Minibinder variants against RsfS

The target is the ribosomal silencing factor RsfS from Gammaproteobacteria.

Target sequence: MDHVETLDWAALRDVVLASLEDMKAVDPVVLDVRGKTGITDIMVVASGNSGRHVKAIADRVVEDAREQGVRPLGVEGEDSAEWVLVDLGDVVVHVMGANTRELYRLERIWGIDDADSDASSADSSRA

Starting binder sequence: PSEREKELLMQFLRWEARLAKRRVERVGEKMSIKQLEIFIGKVEWLIDSAKLFPPEDMREALKVFEGVKAYLEYLLEEKKAQ

Every structure and outcome here is a computed prediction, with no laboratory measurement behind it.

1. In the binder's first helix, R4 forms a salt bridge with target E82, and R23 rests against target I39. Is it true that R4I with R23F would impair predicted recognition? True, recognition is predicted to suffer. The candidate has no reliable modelled placement, so contacts cannot show which swap is responsible.

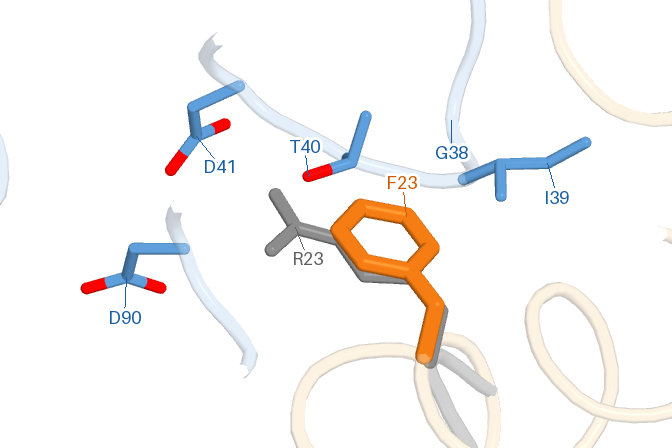
R23F is overlaid on the earlier pose near target I39, D41 and D90, with the old side chain gray, the new one orange and target residues blue. These views use one predicted model apiece and draw its polar contacts as dashes; only those that persist from model to model count as bonds in the text.

2. Does R4N alone, replacing the arginine paired with target E82, make the binder stickier in the prediction? No, it is predicted to be about equally sticky, and the starting design stays. The asparagine's contacts are uncertain, but the result suggests that this salt bridge contributes little.

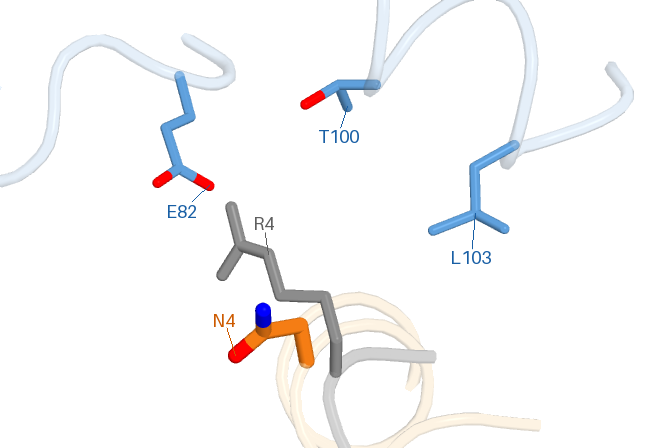
R4N is overlaid on the earlier pose beside target E82, T100 and L103.

3. Binder W15 lies across target E76, G77, W83 and L85, while I38, in the binder's second helix, grazes target G35, K36 and T37. Might W15N with I38S make a weaker predicted binder? Yes, binding is predicted to weaken, and no dependable pose emerges. Losing the broad tryptophan ring is a plausible cause, though the two swaps are not tested separately.

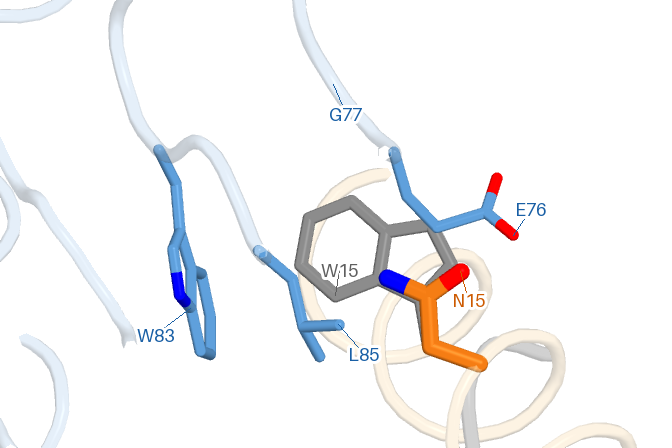
W15N is overlaid on the earlier pose against target E76, G77, W83 and L85.

4. Binder L19, in the first helix, nestles against target L85, D87 and V92. Would L19F damage the modelled interface? Yes, predicted binding suffers. The ring's contacts cannot be assigned reliably, but this site may fit leucine's shape too closely to accept a larger, flat side chain.

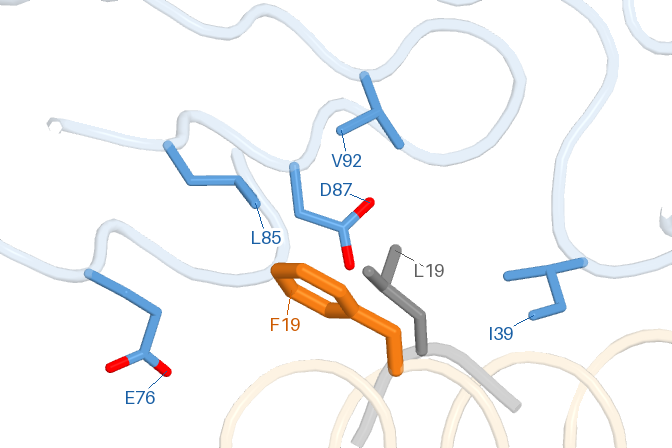
L19F is shown among target I39, E76, L85, D87 and V92.

5. Binder F39, in the second helix, covers target G38 and I39. Is it true that F39H would impair predicted recognition? True, recognition is expected to decline, and the binder's placement is uncertain. Histidine keeps a ring but is smaller and more polar, which probably suits this nonpolar patch of target loop less well.

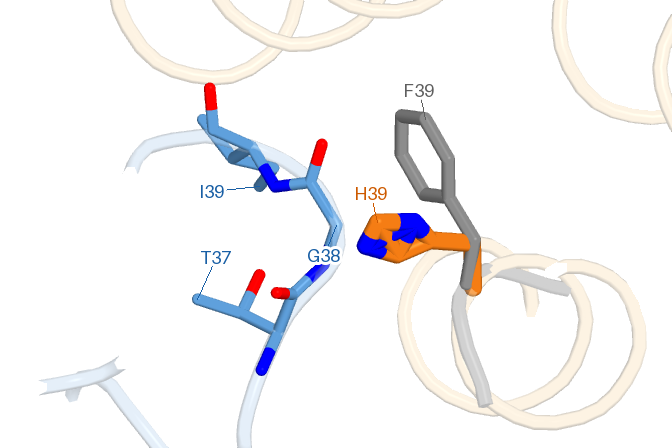
F39H is overlaid on the earlier pose beside target T37, G38 and I39.

6. Does L19P, replacing the leucine that meets target L85, D87 and V92, make the modelled binder stickier? No, it is predicted to be less sticky, with no trustworthy pose. Proline lacks the backbone hydrogen that a helix needs and may distort it. Like phenylalanine, it probably also fails to reproduce leucine's fit.

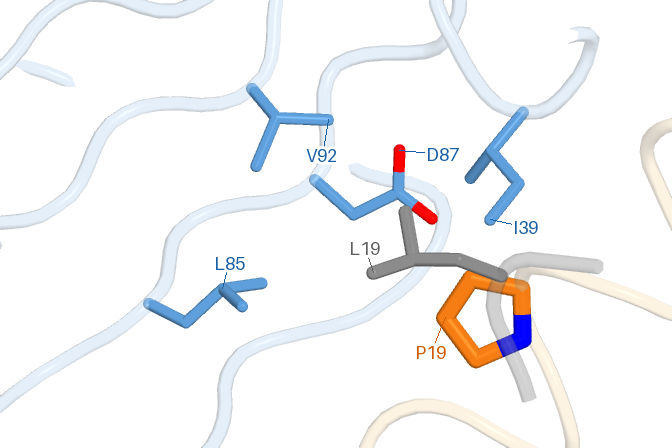
L19P is overlaid on the earlier pose near target I39, L85, D87 and V92.

7. Binder K42, in the second helix, touches target T37 and W110 and hydrogen-bonds to the latter's backbone. Might K42L weaken predicted binding? No, it is predicted to be stronger, and this candidate becomes the best design so far. Leucine keeps both neighbours and adds target I39, while binder L8 loses touch with target W83. Nonpolar packing here seems to be worth more than the lost hydrogen bond.

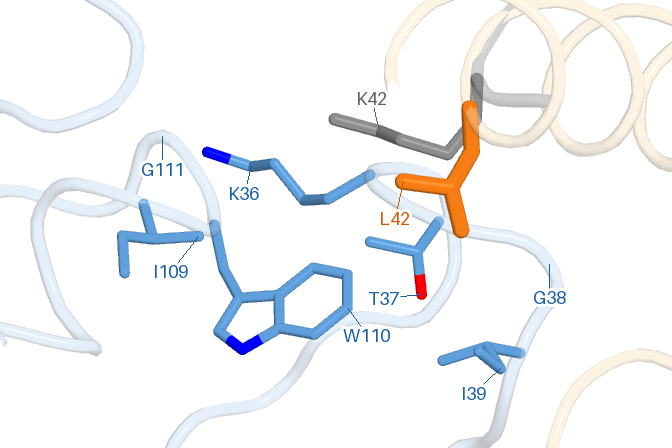
K42L is shown with target T37, I39 and W110.

8. With L42 now in the binder, would F39Q, replacing the ring over target G38 and I39, damage the modelled interface? Yes, predicted binding suffers greatly. The new contacts are uncertain, but glutamine and histidine both point to a preference for a large nonpolar side chain here.

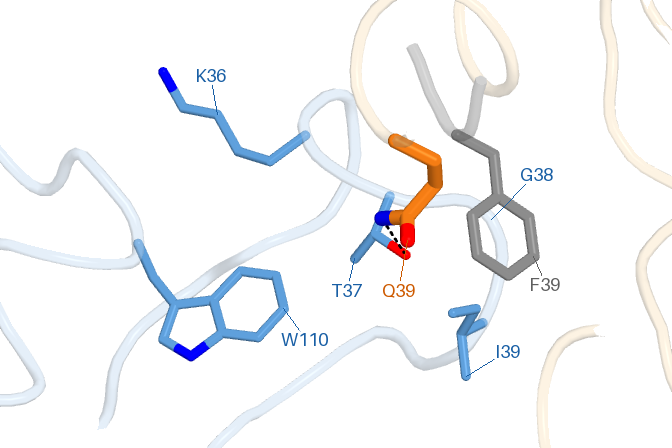
F39Q is shown near target T37, G38, I39 and W110.

9. In the best design so far, first-helix L8 touches target Y104. Binder R23 hydrogen-bonds to the backbone of target G38, lies against I39 and T40, and forms salt bridges with D41 and D90. Is it true that L8F with R23K would impair predicted recognition? True, and the predicted loss is large. With two swaps and no reliable pose, the cause remains open.

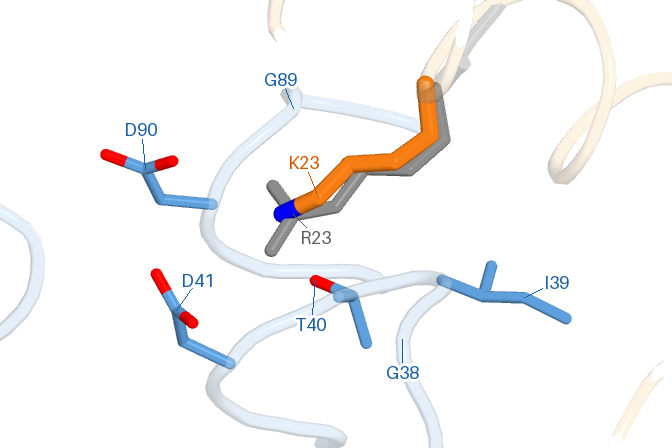
R23K is shown near target G38, I39, T40, D41 and D90.

10. Binder L9, in the first helix, leans on target Y104. Does L9H make the binder stickier in the prediction? Yes, it is predicted to be far stickier, and H9 joins L42 in the best design so far. Histidine still presses against the tyrosine and adds a hydrogen bond to it, while binder L8 gains target W83 and L103. A compact ring that can both pack and hydrogen-bond probably helps seat this end of the helix.

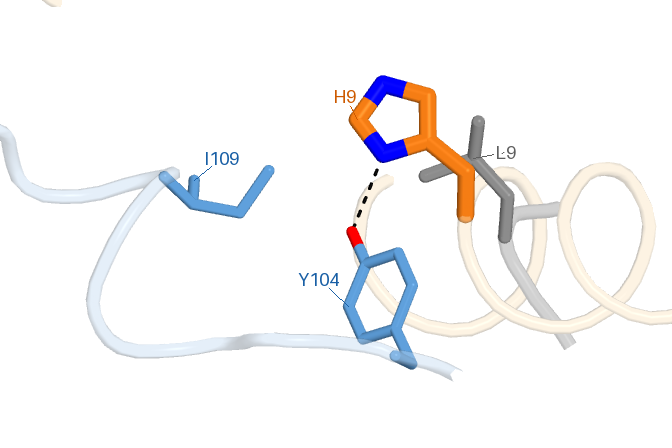
L9H is shown beside target Y104 and I109.

11. Might H9Y, replacing the histidine bonded to target Y104, make a weaker predicted binder? Yes, predicted binding is much weaker. The new tyrosine only brushes target I109. Binder R4 and L8 also lose target L103, and binder F12 loses target Y104. The longer side chain may not fit where leucine and histidine do, unsettling its neighbours.

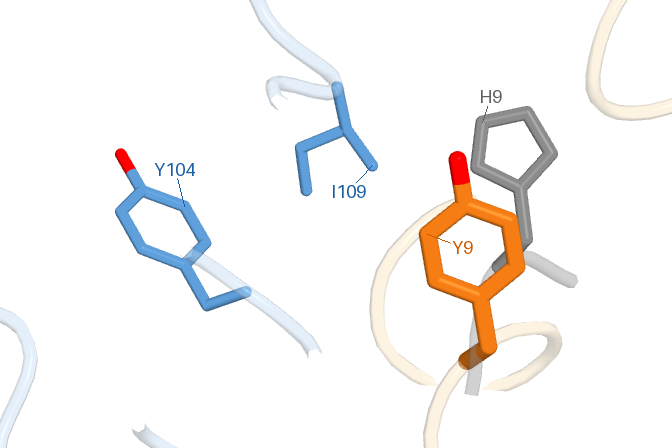
H9Y is shown beside target Y104 and I109.

12. Binder F12, in the first helix, sits among target W83, Y104, L106, I109 and W110. Would F12A damage the modelled interface? Yes, predicted binding suffers severely, and the binder cannot be placed reliably. Alanine's single methyl group probably leaves this hydrophobic pocket mostly empty.

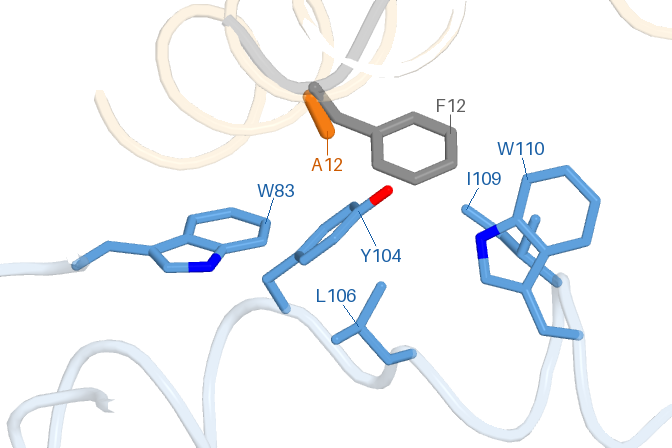
F12A is shown among target W83, Y104, L106, I109 and W110.

13. Binder R23 engages the target loop from G38 to D41, as well as target D90. Is it true that R23K alone would impair predicted recognition? True, recognition is predicted to fall. Lysine keeps target I39 and the D41 salt bridge but loses T40, the D90 bridge and the G38 hydrogen bond. Elsewhere, binder R26 gains a hydrogen bond to the backbone of target G89, while binder L19 and I38 lose target I39 and G35, respectively. Arginine's branched tip apparently reaches more partners than lysine's single amine can.

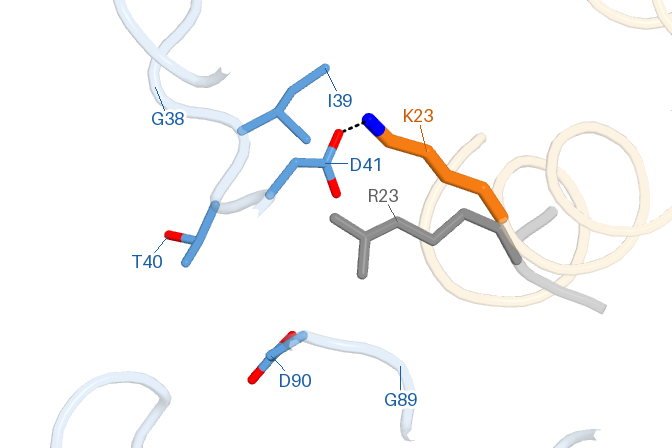
R23K is shown with target G38, I39, D41, G89 and D90.

14. Binder R18, in the first helix, forms a salt bridge with target E76, and binder L42 meets target T37, I39 and W110. Does R18I with L42F make the modelled binder stickier? Yes, it is predicted to be stickier, and both swaps enter the best design so far. Isoleucine scarcely reaches target E76, while phenylalanine keeps leucine's partners. Binder R23 gains a hydrogen bond to the backbone of target I39, and binder F12 and R26 lose target W83 and G89, respectively. The larger ring may fill its nonpolar site better, but neither swap can take the credit alone.

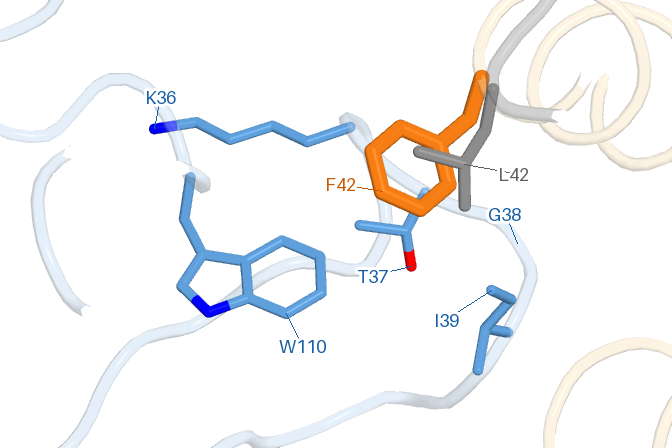
L42F is shown with target T37, I39 and W110.

15. Binder L8 now touches target W83, T100, L103 and Y104, and binder R23 holds target G38 through D41, plus D90. Might L8F with R23K weaken predicted binding in this setting? No, predicted binding is about equivalent, and the swaps are not kept. Phenylalanine retains leucine's partners, lysine keeps only target I39, and binder Q11 gains target W83. The same pair costs far more in candidate 9, so the swaps adopted since may make the interface more tolerant.

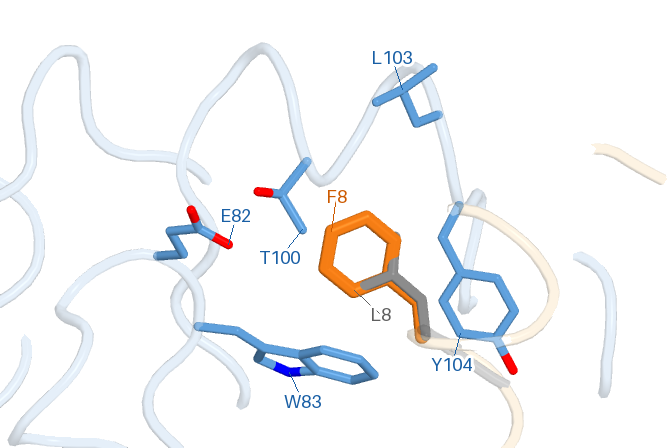
L8F is shown among target W83, T100, L103 and Y104.

16. Binder L19 contacts target I39, L85, D87 and V92, and the binder's adjacent A20 also touches target I39. Would L19H with A20I damage the modelled interface? Yes, predicted binding suffers heavily. Histidine loses target V92, isoleucine keeps target I39, and binder R23 loses its salt bridge to target D41. A poor substitute for leucine would agree with the other swaps at position 19, though crowding at position 20 could also contribute.

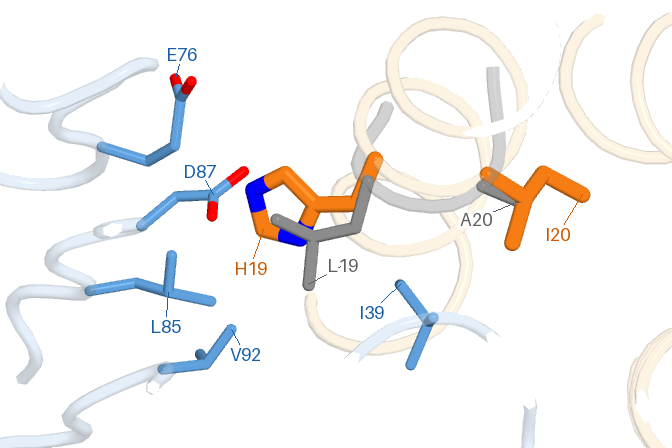
L19H and A20I are shown near target I39, L85, D87 and V92.

17. Binder W15 still spans target E76, G77, W83 and L85, and binder R23 still holds target G38 through D41, plus D90. Is it true that W15F with R23K would impair predicted recognition? Not true; it is predicted to stay about steady, and the best design so far stands. Phenylalanine keeps all of tryptophan's partners but target G77, and lysine touches only target I39. Binder Q11 and I18 settle against target W83 and E76, respectively. A smaller aromatic ring seems adequate here, perhaps helped by these added contacts.

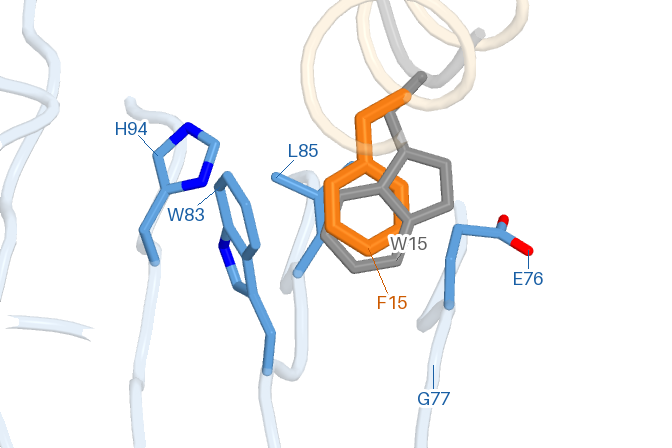
W15F is shown against target E76, G77, W83 and L85.

The best design overall is candidate 14, which differs from the start by L9H, R18I and K42F. It ranks far above the starting design, and its interface is predicted with confidence.

Final binder sequence: PSEREKELHMQFLRWEAILAKRRVERVGEKMSIKQLEIFIGFVEWLIDSAKLFPPEDMREALKVFEGVKAYLEYLLEEKKAQ

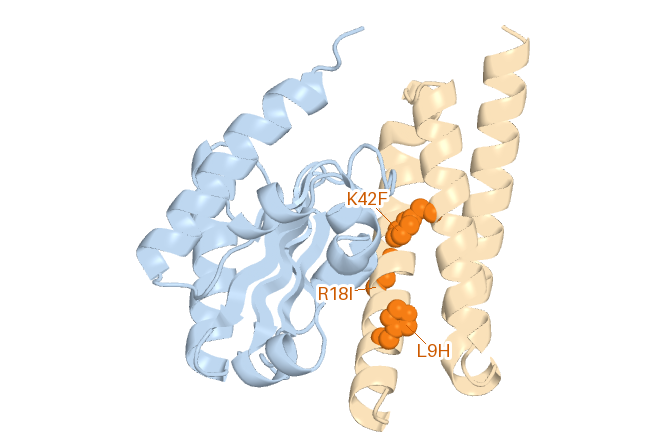
The final complex shows the target in pale blue and the binder in pale orange, with side chains that differ from the start as orange spheres.

The predictions favor a binder whose first two helices present a nonpolar face with a few well-placed polar groups. Binder F12 fills the pocket formed by target Y104, L106, I109 and W110, and binder L19 fits against target I39, L85 and V92. Position 15 appears to suit an aromatic ring over target W83 and L85. On the second helix, F39 and a nonpolar residue at 42, leucine or the phenylalanine adopted alongside R18I, cover the target loop around I39.

Among polar groups, the predictions favor histidine at binder position 9, hydrogen-bonded to target Y104, and arginine at 23, reaching target D41 and D90, although lysine is tolerated there in paired swaps on the final design. The salt bridges from binder positions 4 and 18 appear dispensable. The predictions disfavor tyrosine at 9, alanine at 12, polar side chains at 39, and phenylalanine, proline or probably histidine at 19.